The starting design was an antibody Fv modelled against a NUDIX domain-containing protein from Hyphomicrobiales.

Target sequence: MTTFGNKAQTNIPILAAGGVVLRGRKKPLVAVVQLRQQKTWVLPKGKLHKKETAVAAAKREAIEETGRDVVVYEYLGQISYVSGSSPKIAKFWRMEAHGKPRKLMSDVQSVKWLPLNKAVAKLSRPRERKFLQRVGPKALAAAERDSTRTSRLGRFFSRIASRVSLLRFWRYLLLI

Starting design: VH: EVQLVESGGGLVQPGGSLRLSCAASGYDFSDYDIHWVRQAPGKGLEWVGYNNPEENIKNYNEKFKGRFTISSDKSKNTAYLQMNSLRAEDTAVYYCSRDDIYILGYYWGQGTLVTVSS VL: DIQMTQSPSSLSASVGDRVTITCRASQAILISLAWYQQKPGKAPKLLIYSARFLHTGVPSRFSGSGSGTDFTLTISSLQPEDFATYYCQEEYSGETTFGQGTKVEIK

All structures and binding outcomes came from computation, and none was measured. Each chain is numbered sequentially; binder residues are marked HC (heavy chain) or LC (light chain), and unmarked residues belong to the target.

LC CDR1 and CDR3 lay along the target segment from L76 to Y81, hydrogen bonding to its backbone. HC CDR2 covered V55, V72 and Y75, while HC CDR3 reached L15. Each mutant was compared with the template, the best design up to that point.

Predicted binding, given HC I57A and LC I31P, dropped sharply, and no reliable complex was obtained. HC I57 had rested against V55 and V72, and LC I31 against S80 and Y81. Alanine removes hydrophobic surface and proline constrains the backbone, so either could have been responsible.

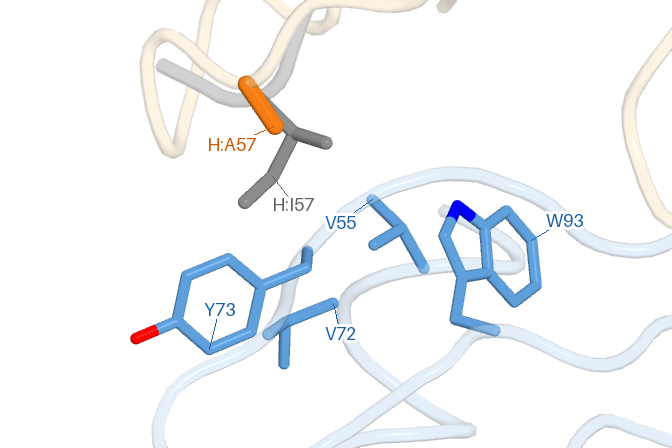
HC I57A overlaid on the template pose near V55, V72 and W93, with the old side chain gray, the new one orange and target residues blue. The close-ups each come from a single predicted structure, whose polar contacts are dashed; a bond that most other predictions lack is treated as absent in the text.

The pair HC N59M and LC G94N greatly worsened predicted binding, leaving the pose uncertain. HC N59 had hydrogen bonded to the Y75 backbone, which a methionine side chain cannot readily do. LC G94 had paired with the L76 backbone, where asparagine may have been too bulky.

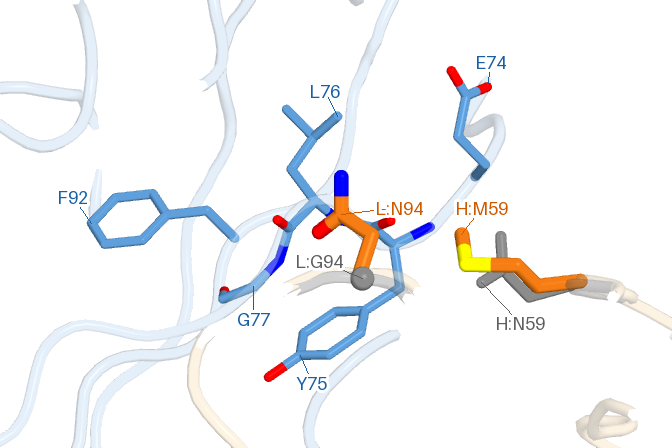
HC N59M and LC G94N overlaid on the template pose beside E74, Y75 and L76.

When the binder carried LC I31L alone, its predicted affinity fell steeply and no dependable pose emerged. Leucine is as large as isoleucine but branches farther from the backbone, suggesting that the fit against S80 and Y81 depended on shape as well as hydrophobicity.

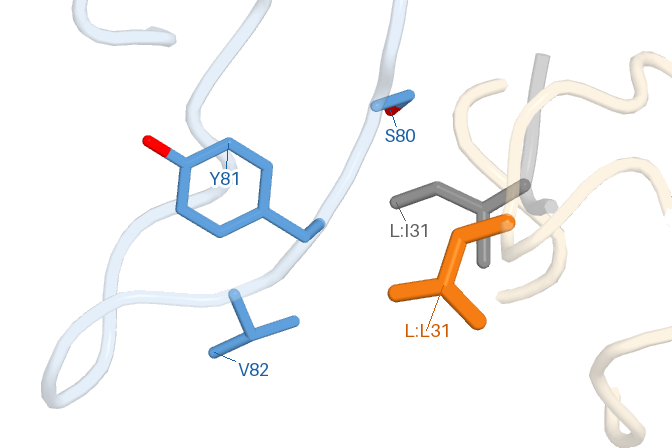
LC I31L beside S80, Y81 and V82.

The mutant combining HC S30A, HC N52P and HC I57L was flagged for a large loss of predicted affinity, with no trustworthy placement. HC S30 had only grazed T53, whereas HC N52 and HC I57 both contacted V55. Proline may have distorted HC CDR2, but the three effects could not be separated.

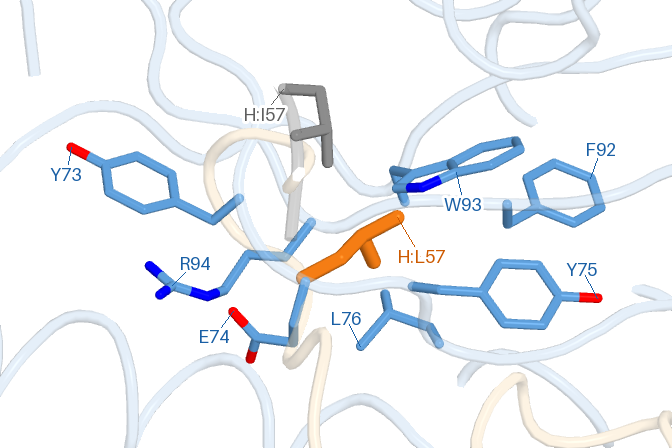
HC I57L overlaid on the template pose near E74, Y75 and W93.

Modelled binding, given LC L30E, rose greatly, and this mutant became the template. Leucine had contacted I79 and R127; glutamate kept the I79 contact, left R127 and hydrogen bonded to the S80 backbone. LC I31 also gained a backbone hydrogen bond to S80, while LC Y92 lost its backbone bond to R134. Firmer polar anchoring at S80 probably explained the gain.

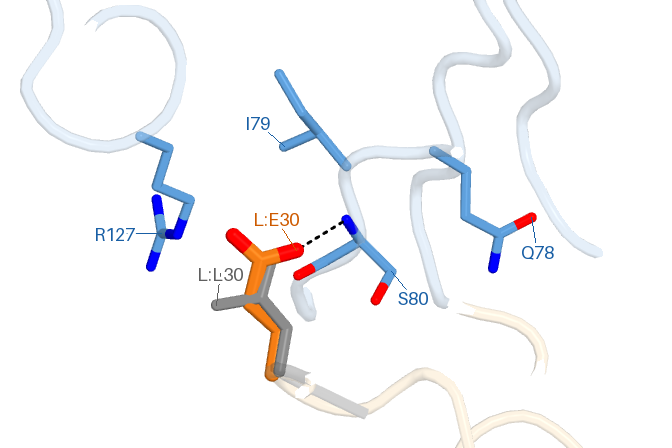
LC L30E among Q78, I79, S80 and R127.

LC Y92F tended to leave predicted binding alone and was not retained. Phenylalanine preserved the backbone pairing with Q78 and the contact with R134, but lost the hydrogen bond to that arginine, and LC E30 no longer touched I79. The tyrosine hydroxyl therefore appeared dispensable.

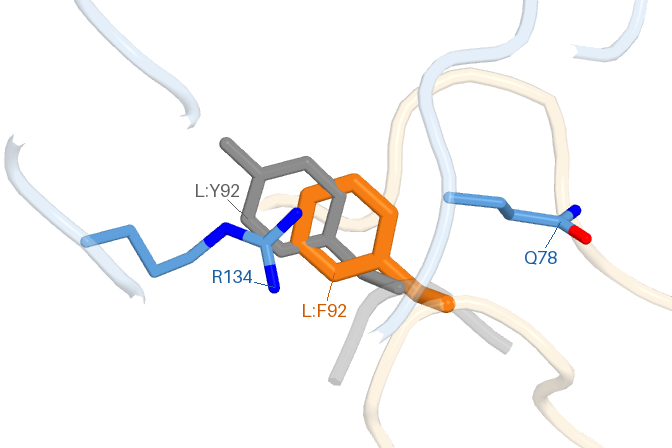
LC Y92F beside Q78 and R134.

With HC E54N, LC S32G and LC G94D, expected affinity fell heavily and the binding mode was unresolved. HC E54 had made no consistent contact. Glycine removed the LC S32 hydroxyl from its hydrogen bonds with Q78 and S80, while aspartate placed a charge beside L76; both were plausible causes.

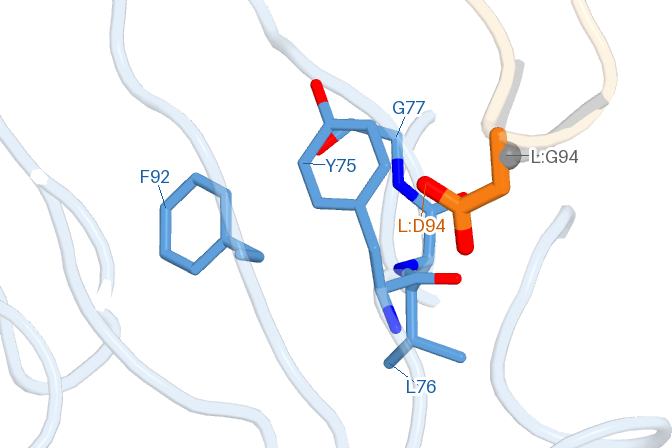
LC G94D overlaid on the template pose near Y75, L76 and G77.

A large predicted decline accompanied HC Y50K, LC I31A and LC S32A, for which no convincing complex formed. Together they removed an aromatic ring from Y75, hydrophobic bulk from Y81 and a hydroxyl from Q78 and S80. No single loss could be blamed.

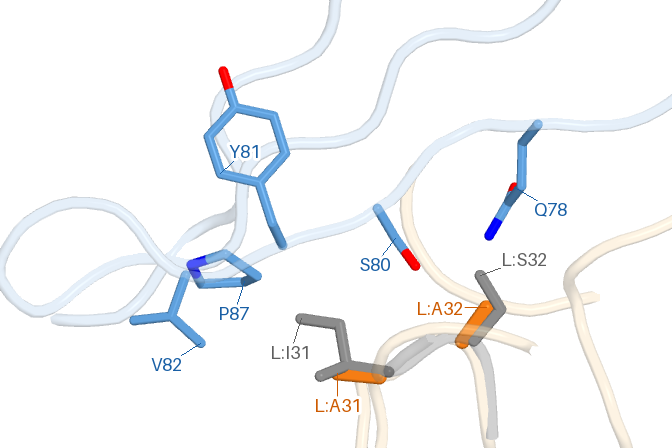
LC I31A and LC S32A overlaid on the template pose near Q78, S80 and Y81.

Computed binding, given LC Y49D, dropped markedly, and the Fv could not be placed with certainty. This framework tyrosine had hydrogen bonded to the N11 backbone and leaned against P13. Aspartate was probably too short for the former and too polar for the latter.

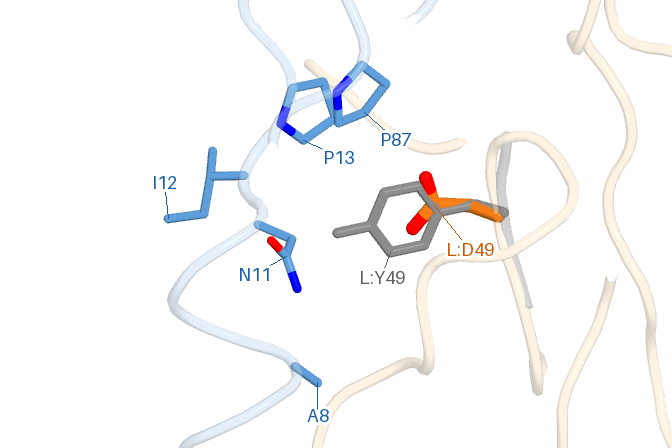
LC Y49D overlaid on the template pose near N11 and P13.

The combination of HC I101F, LC E91Q and LC G94S improved predicted binding, and all three were carried forward. HC I101 had only brushed L15, L48 and E52, whereas phenylalanine settled against L15. LC E91 had been marginally near Y75 and Q78, and LC Q91 hydrogen bonded to Q78 through its backbone. LC S94 exchanged glycine's backbone pairing with L76 for close contact with Y75 and L76. A snugger fit may have helped, although no substitution was isolated.

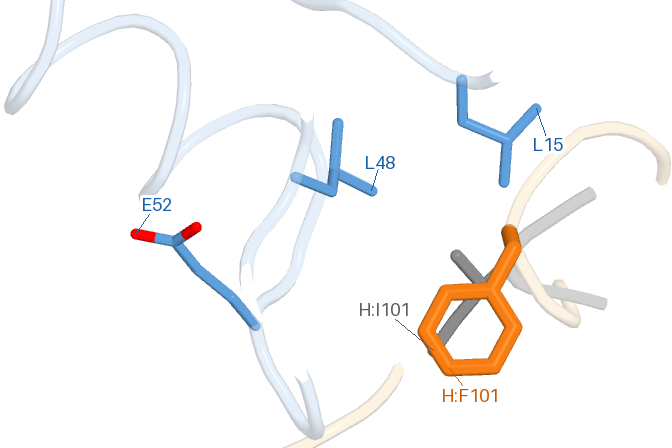
HC I101F near L15, L48 and E52.

Once the binder carried LC S50E, its predicted affinity fell severely, without a credible pose. The serine had sat against P87, where a longer, charged side chain was presumably hard to accommodate.

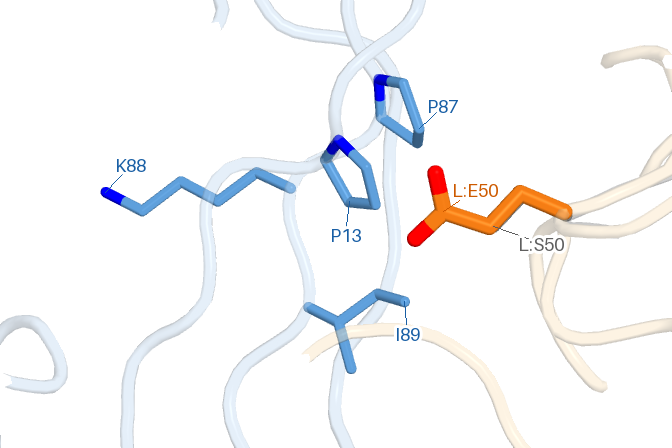
LC S50E overlaid on the template pose near P13, P87 and I89.

LC I31T registered a decrease in predicted affinity and was discarded. Threonine kept the backbone bond to S80 and added hydrogen bonds to S80 and the Y81 backbone, and LC Y92 regained its backbone bond to R134. However, isoleucine's packing against S80 and Y81 disappeared, as did the LC S50 contact with P87. The new bonds apparently did not compensate for the lost nonpolar fit.

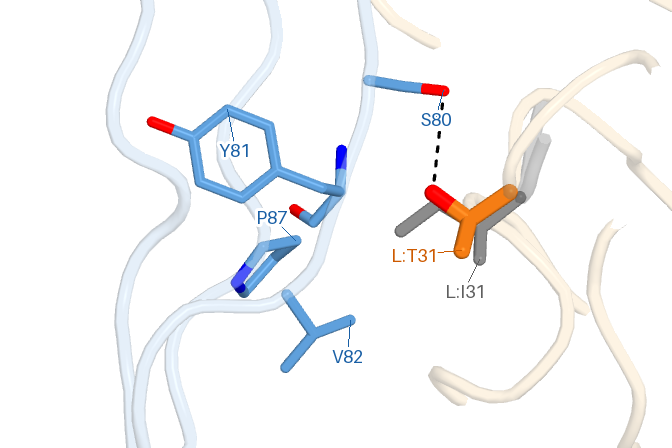
LC I31T beside S80, Y81 and P87.

Predicted binding, given HC Y32M, HC N59T and LC F53R, dropped substantially, and the orientation became uncertain. HC Y32 had only skimmed T53. Threonine may have been too short to reach the Y75 backbone, and arginine replaced a ring nestled among N11, V82, S86 and P87. Their contributions remained confounded.

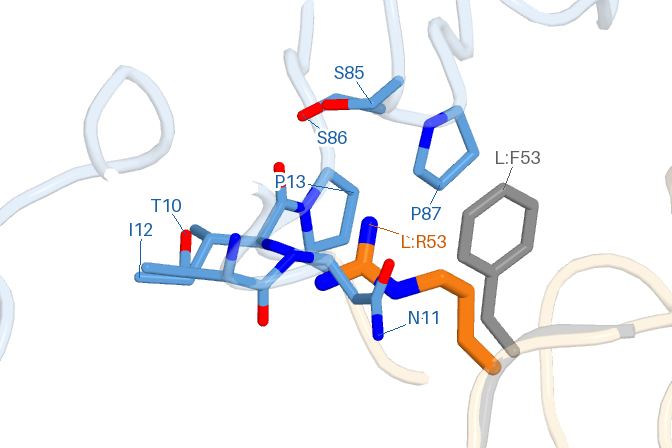
LC F53R overlaid on the template pose near N11, S86 and P87.

HC D31Y, HC N52E and LC S32N together made modelled binding much worse, yielding no well-defined complex. HC D31 had lain at the fringe near K51 and T53. Glutamate brought charge to the HC N52 contact with V55, and asparagine may have crowded the LC S32 site at Q78 and S80.

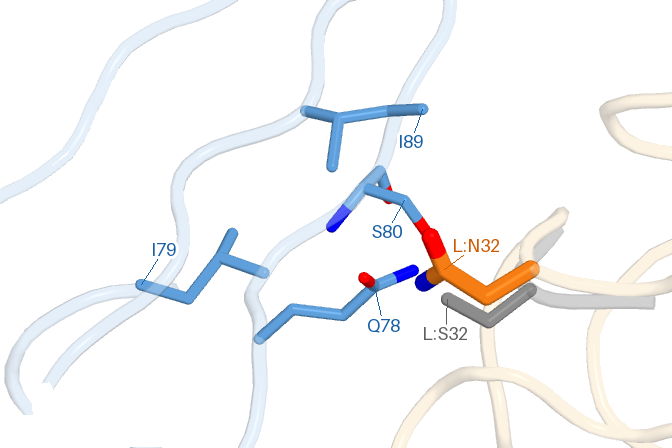
LC S32N overlaid on the template pose near Q78, I79 and S80.

When the binder carried HC Y50H and HC E55Y, its predicted affinity rose, and both were retained. Histidine preserved the contact with Y75, while tyrosine extended the V55 contact to A56. HC D31 gained contact with T53, and HC I57 with E74 and W93, although LC Y92 lost its hydrogen bond to R134. An aromatic ring plausibly suited this nonpolar helical surface, but neither substitution was tested alone.

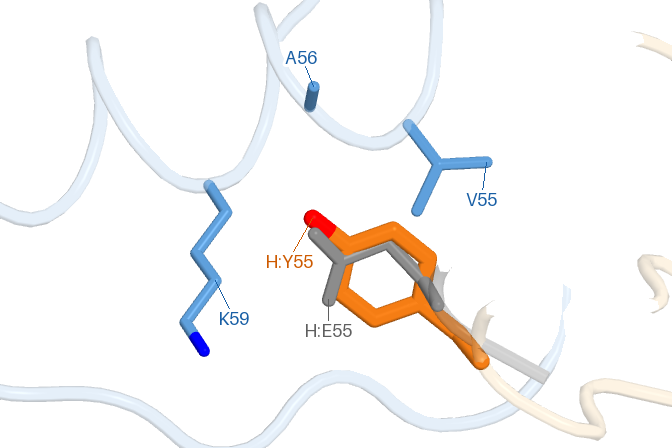
HC E55Y beside V55, A56 and K59.

This mutant was the best design overall, with a confidently modelled interface and far better predicted binding than the start. It carried HC Y50H, HC E55Y, HC I101F, LC L30E, LC E91Q and LC G94S.

Final design: VH: EVQLVESGGGLVQPGGSLRLSCAASGYDFSDYDIHWVRQAPGKGLEWVGHNNPEYNIKNYNEKFKGRFTISSDKSKNTAYLQMNSLRAEDTAVYYCSRDDFYILGYYWGQGTLVTVSS VL: DIQMTQSPSSLSASVGDRVTITCRASQAIEISLAWYQQKPGKAPKLLIYSARFLHTGVPSRFSGSGSGTDFTLTISSLQPEDFATYYCQEQYSSETTFGQGTKVEIK

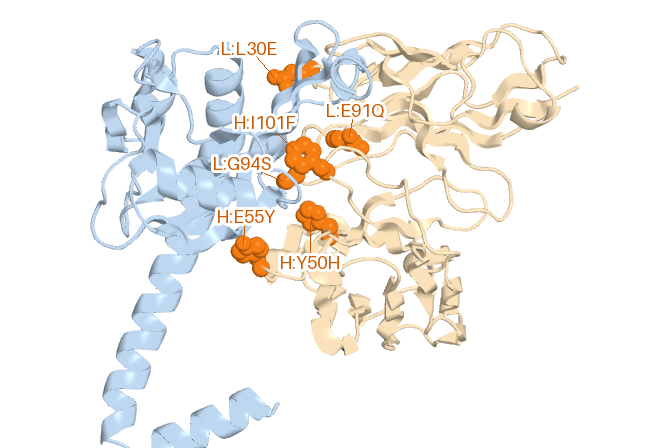
The final complex, with the target pale blue, the binder pale orange and side chains differing from the start as orange spheres.

The predictions favored a binder anchored to the Q78 to Y81 strand, with glutamate at LC 30, isoleucine at LC 31 and a small hydroxyl side chain at LC 32. LC 92 accepted either tyrosine or phenylalanine against R134. Near N11, P13 and P87, the preferred residues were tyrosine at LC 49, serine at LC 50 and phenylalanine at LC 53. Evidence from combined substitutions, which was less direct, supported LC S32 and LC F53, along with aromatic rings at HC 55 and HC 101 over V55 and L15, isoleucine at HC 57, asparagine at HC 59 and a small neutral residue at LC 94. The clearest changes to avoid were acidic residues at LC 49 or LC 50, and replacement of LC I31, even by leucine or threonine.